Designing a minibinder for an RCK N-terminal domain

How do you grip a surface that offers both the polar backbone of a strand and greasy helical side chains, with lysines around the rim? That is the problem posed by our target, an RCK N-terminal domain-containing protein from [Bacteroides] pectinophilus ATCC 43243.

Here is the target: MKSVLLIGLGRFGRHIAKKLNEMDHQVMAVDSDEERVNDVISYVTNAQIGDSTNEQFLSSLGIRNFDTCIVAIGDDFQSSLETASLLKELGAKR

And here is the starting minibinder, 67 residues long: SSSSWRTPNFFIRLVGTDMSKEDIIELLKDVLEDMGAEFDEDDIEVEEEDDDDDGTNTYTFNIRVKQ

Predicted starting complex, target first:
């Protein structure tokens, strides 16, 4: 059992969330789209609506408490890079 | 282009993970199969973004799927 932060709930991210839950991992799911968050809320441990490119928002999630952070923003390369960079800055397992 | 190539890419980044590269690849394969995506193992490219291997594991997976 691990705690996983999953950012990005598009088609790929949604399936990742389901698989992580099947593996008995605790999943915090994040997306800026409320409907995407609502679609997964029944099979993740927790869910939040927010902008992952916003440092204050990411910091509020308690990045250092997760065993793994996954960025599955597959349709916006720039946002994916920005999110990953912020996670490293905030101390994701460093 | 040269015949039936489809090149949608998925970009998955794992930051600060205790999961091995092999475990992540297995997870991604399972997810792709659940989605009904067609892929070859060569279509999952792994780039390690290495900060001198100080216990930080950042992986970028570039995934091409076929329709």
């Amino acid at each position: 059992m691990k705690s996983v932060l999953l950012i990005g709930l598009g088609r790929f991210g949604r399936h990742i969330a389901k698989k992580l839950n099947e593996m008995d991992h605790q999943v915090m799911a994040v997306d800026s789209d409320e409907e995407r968050v609502n679609d997964v809320i029944s099979y993740v441990t927790n869910a939040q609506i927010g902008d992952s490119t916003n440092e204050q928002f990411l910091s509020s999630l308690g990045i250092r408490n997760f065993d793994t952070c996954i960025v599955a923003i597959g349709d916006d390369f720039q946002s994916s890079l920005e999110t990953a960079s912020l996670l490293k800055e905030l101390g994701a397992k460093r | 282009s040269s015949s039936s190539w489809r090149t949608p890419n998925f970009f998955i980044r794992l930051v600060g993970t205790d999961m091995s590269k092999e475990d992540i690849i297995e997870l991604l394969k399972d997810v792709l199969e659940d989605m009904g995506a067609e892929f070859d193992e060569d279509d999952i490219e792994v780039e390690e973004e290495d900060d001198d291997d100080d216990g930080t594991n950042t992986y970028t997976f570039n995934i091409r799927v076929k329709q």

The binder's first strand pairs with the target's backbone at C69 and V71, while its helix lies against the target's F12, H15, I16 and K19. All the structures and binding effects you will meet come from computation, not measurement.

We begin with L14R/L32F. The binder's L14, in the first strand, rests on target I70, and its helical L32 touches target F12. Put simply, the pair is predicted to make this binder stick less tightly. F32 keeps its partner, but R14 turns to target I63 and R64, the binder shifts, and neighbouring strand contacts disappear. A charge probably suits this hydrophobic spot poorly. We keep the starting design.

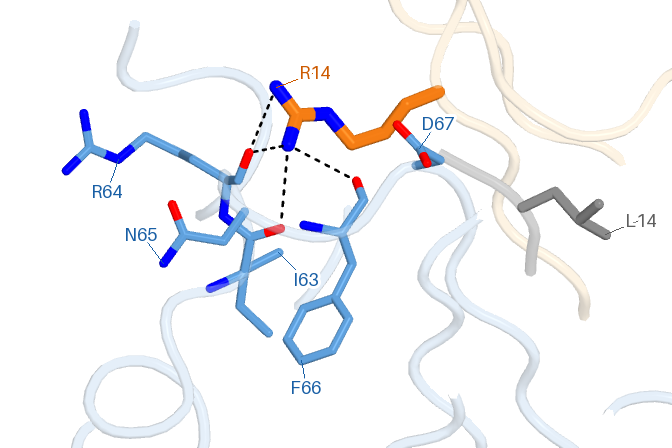
L14R near target I63 and R64, with the old binder laid onto the new pose, the old side chain gray, the new one orange and target residues blue. Here and below, any dashes link polar atoms that lie close in one sampled model; the text counts only contacts that most of the models share.

Next is F11Y/L14F, at strand positions touching target F77 and I70. With these mutations, the binder likely ranks above the starting design. Both residues keep their partners, so the contacts offer little explanation, though a ring may cover I70 more fully. We carry both forward.

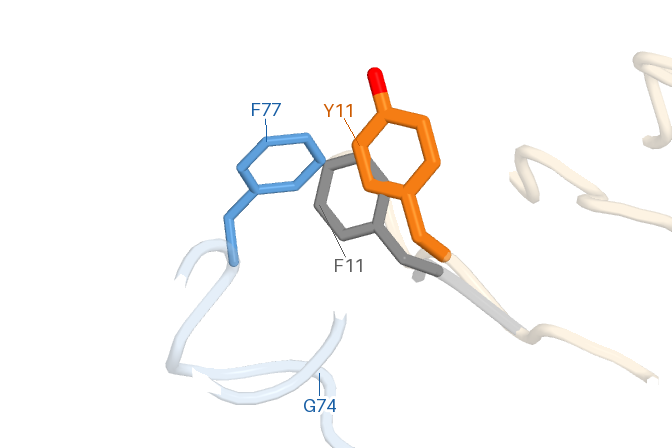
F11Y beside target G74 and F77.

D53E/G55Q changes a binder loop, where D53 has no lasting partner and G55 grazes target R94. After these mutations, the predicted affinity is about the same. Neither new side chain settles on the target, which may be why, and we leave them behind.

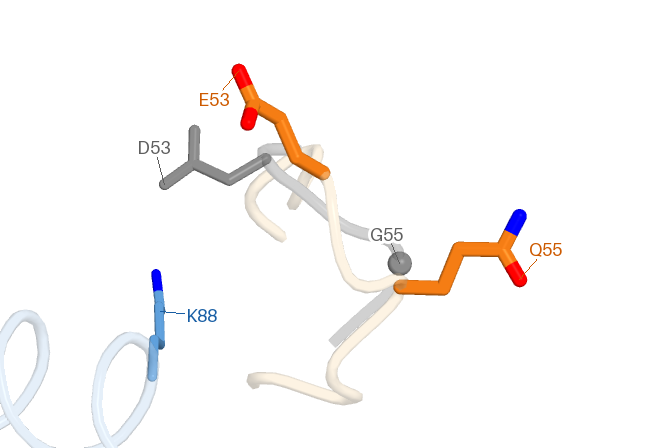
D53E/G55Q with target K88.

Now take R13Y/D18T. The strand residue R13 hydrogen-bonds to target S80 and leans on L81, while the loop residue D18 pairs with target K2 close to the like-charged D67. Here is the computed call: binding is essentially flat. Y13 retains the backbone bond to target V71 and lies against V71, S80 and A84. T18 gives up an attraction and a repulsion together, so the trades may cancel. Neither is kept.

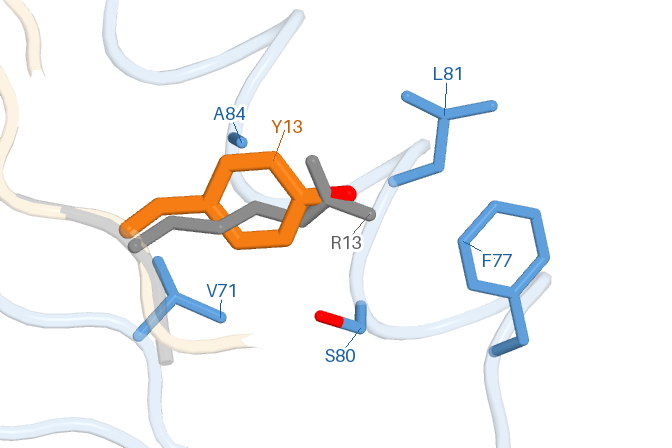
R13Y among target V71, S80, L81 and A84.

In V15T/V65P, the strand valine V15 starts against target A84 and L87, and the loop valine V65 has no steady contact. On this prediction, the pair would make binding far weaker. T15 holds the backbone bond to target C69 but loses the packing, and binder T17 lets go of target T68. A hydroxyl may be unwelcome in this nonpolar patch, although proline could also strain the binder.

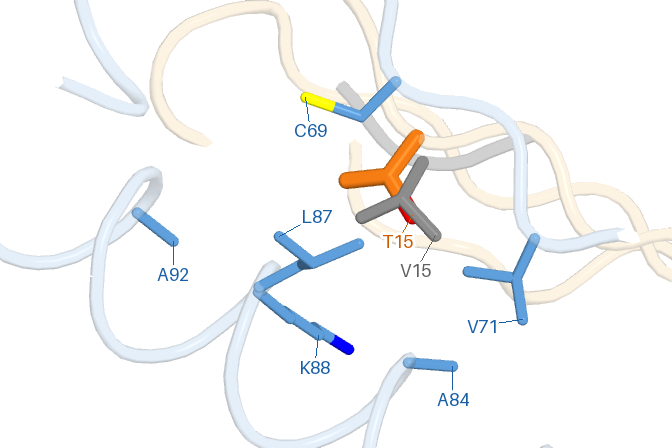
V15T facing target C69, A84 and L87.

We turn to V31A/D54E. On the binder's helix, V31 meets target H15, I16 and K19, while the loop residue D54 brushes target K88. Put simply, the modelled binder now sticks more tightly. A31 touches target F12, H15 and I16, and E54 reaches target R94. Perhaps alanine lets the helices nestle together, but either mutation could be responsible. This becomes the best design so far.

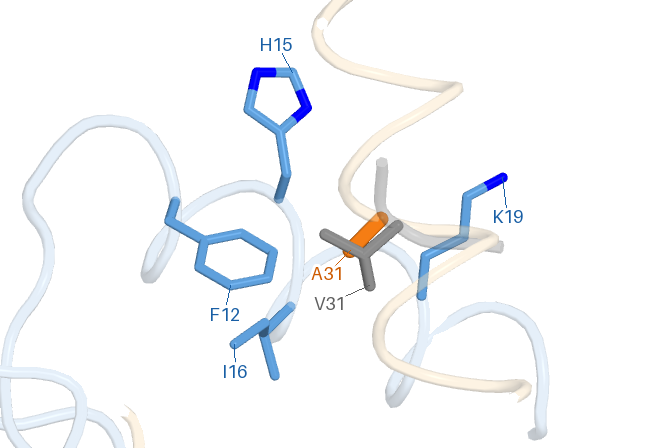
V31A against target F12, H15, I16 and K19.

G16F/D18T alters the loop after the first strand. G16 skims the target around D67 to C69, and D18 bonds to target K2 and T68. With this pair, the binder likely ranks alongside the best design so far. F16 lies on target I63 and D67 through C69, and T18 hydrogen-bonds to target K2 and the D67 backbone. Losing the salt bridge to K2 may offset these additions. We move on without them.

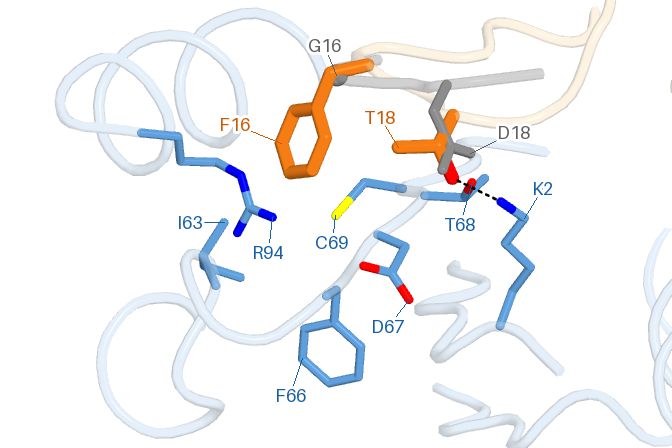
G16F/D18T near target K2, I63, D67, T68 and C69.

Consider T7E/T58D. The loop residue T7 has no regular partner, and T58, in the third strand, touches target K88. After the change, the computed affinity is much the same. E7 stays free, and D58 forms a salt bridge with K88, perhaps worth little in competition with water. Both threonines stay.

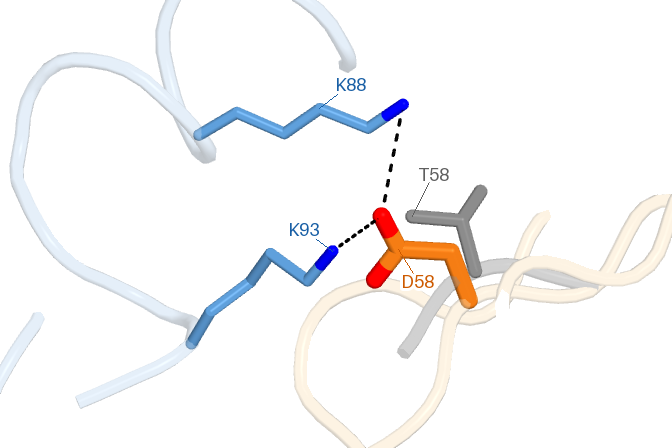
T58D beside target K88 and K93.

Then comes T17S/L28F. The loop residue T17 both touches and hydrogen-bonds to target T68, and the helical L28 sits on target F12 and I16. The predicted call is that binding is sharply down. S17 keeps only the hydrogen bond. F28 meets the same partners, but binder I12 loses target I16, suggesting that the ring crowds its neighbours.

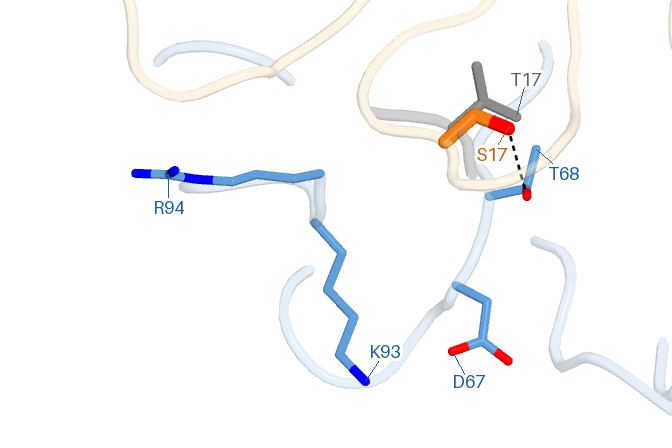
T17S beside target D67 and T68.

L28F/A37F replaces that same leucine, on target F12 and I16, along with a loop alanine that has no stable contact. On this prediction, binding would be far weaker. F28 retains only F12, F37 scarcely reaches target R11, and binder I12 again parts from I16. Suspicion grows around bulk at position 28, though it has not been tested alone.

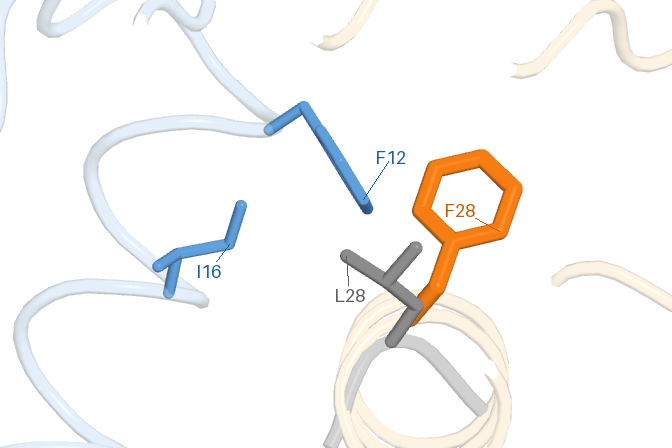
L28F against target F12 and I16.

F10Y/F14Y adds hydroxyls to two strand rings, F10 on target F12 and F14 on target T68 and I70. Put simply, this binder is expected to stick much less tightly. Y10 keeps its partner, while Y14 hydrogen-bonds to T68 and leaves I70. Binder V15 also loses target A84 and L87, so the new bond may come at the expense of hydrophobic packing.

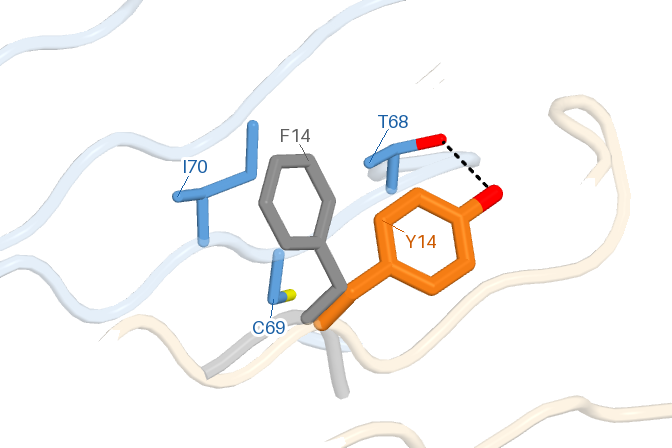
F14Y over target T68, C69 and I70.

In D30L/Q67N, the helical D30 lies against target K19, and the terminal Q67 has no settled partner. With these mutations, the binder likely ranks above the best design so far. L30 rests on K19, plausibly suiting the lysine's hydrocarbon stem, and N67 makes a backbone hydrogen bond to target R11. Either could help, and both go forward.

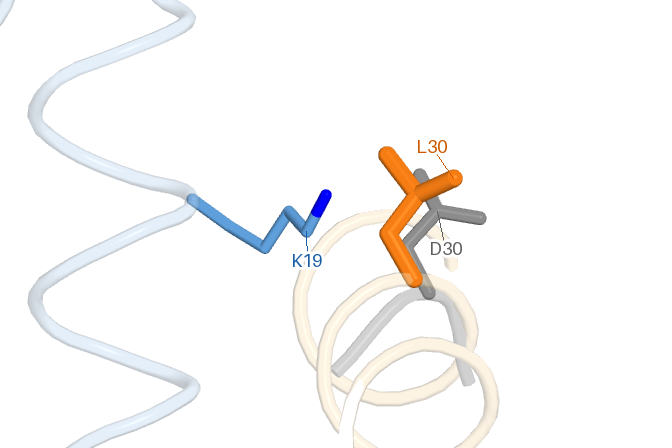
D30L beside target K19.

G16F/L28F combines two familiar mutations, replacing the glycine that skims target D67 to C69 and the leucine on target F12. Afterwards, the predicted affinity is lower. F16 spreads across the target from I63 to G91, and F28 touches F12 and I16. Yet binder I12 loses I16 once more, and binder N67 releases target R11, consistent with crowding by F28.

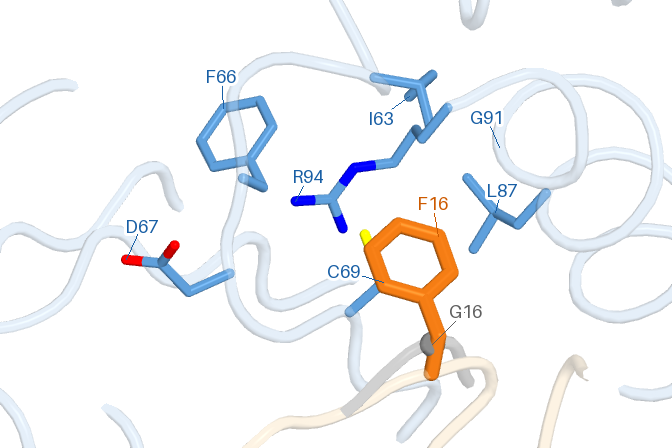
G16F among target I63, D67, C69 and G91.

Now for V15F/N67Q, where V15 fits against target A84 and L87, and N67 bonds to target R11. Here is the modelled call: binding is down. F15 keeps those neighbours and adds packing on target C69 and V71, while Q67 loses the bond. The ring may be too large, or the loss at the terminus may matter.

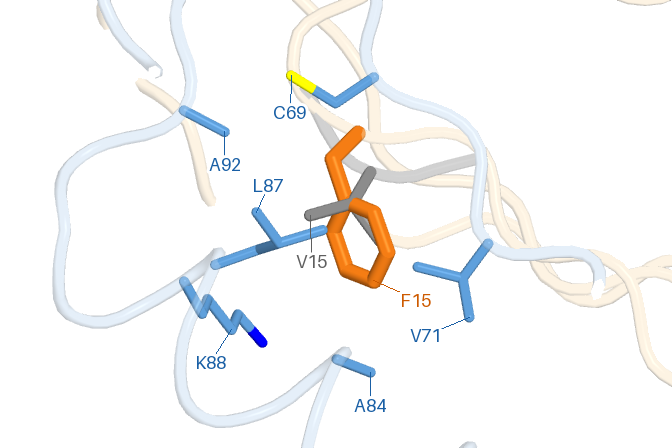
V15F among target C69, V71, A84 and L87.

R13I/L28F replaces the arginine at target S80 and L81 and the leucine on target F12. On this prediction, the pair would make binding weaker. I13 keeps the backbone pairing and touches target S80 and A84, without the hydrogen bond to S80. F28 reaches target I16 as binder I12 loses it, which again suggests competition for space.

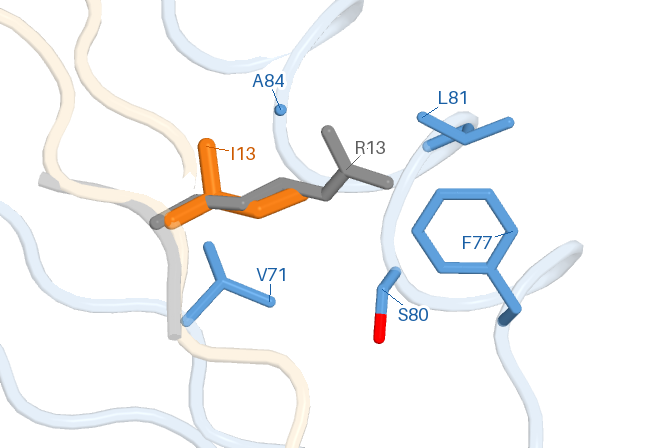
R13I near target V71, S80, L81 and A84.

In F10Q/V15W, the original F10 covers target R11 and F12, and V15 meets target A84 and L87. Put simply, the binder is predicted to hold on far less tightly. Q10 retains only F12, and W15 leaves A84 to lie against target C69, L87 and K88. Losing one ring and squeezing in a larger one elsewhere may both cost binding.

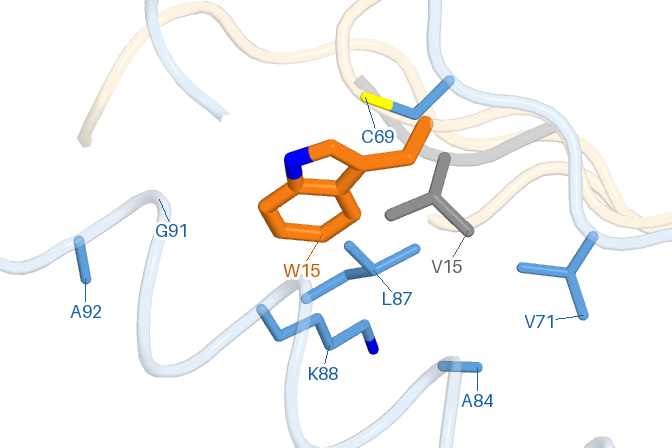
V15W among target C69, A84, L87 and K88.

We revisit G16F/D18T, now with L30 and N67 in the binder. G16 still skims the target, and D18 pairs with target K2 near D67. With this pair, the binder likely ranks level with the best design so far. F16 bonds to the target's C69 backbone and touches G91, while T18 bonds to target K2 and D67. Again the exchange seems to balance, and it is not adopted.

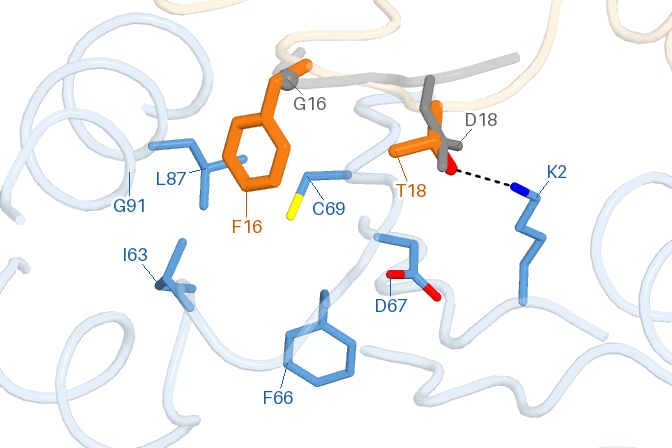
G16F/D18T near target K2, D67, C69 and G91.

The best design overall therefore carries F11Y/L14F/D30L/V31A/D54E/Q67N. It is predicted to bind far better than the start, with a confidently modelled interface.

Here is its sequence: SSSSWRTPNFYIRFVGTDMSKEDIIELLKLALEDMGAEFDEDDIEVEEEDDDDEGTNTYTFNIRVKN

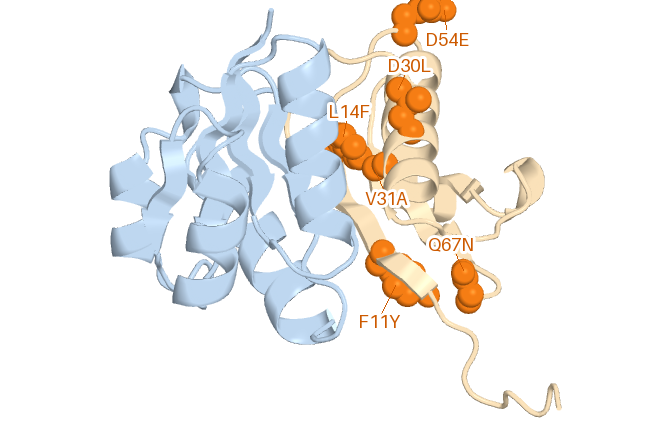
The final complex, with the target pale blue, the binder pale orange and side chains that differ from the start as orange spheres.

So what does this target want? The predictions favor a binder strand whose positions 13 and 15 pair with the backbone of target V71 and C69. Along that strand, they favor phenylalanine at 14 over target I70 and a compact, nonpolar valine at 15 against target A84 and L87, followed by threonine at 17 on target T68. Around target F12, they favor a hydrophobic cluster of binder F10, I12, L28, L32, M35 and I63, with a small alanine at 31 and a nearby leucine at 30 on target K19. Asparagine at 67 may add a hold on target R11.

Because the mutations come in pairs, the warnings remain inferences. The predictions argue against a charge or hydroxyl at binder position 14, polar or bulky residues at 15, more polar replacements at 10, and phenylalanine at 28. Extra contacts around positions 16, 18 and 58 bring no clear predicted gain, so look first to the fit of the hydrophobic centre.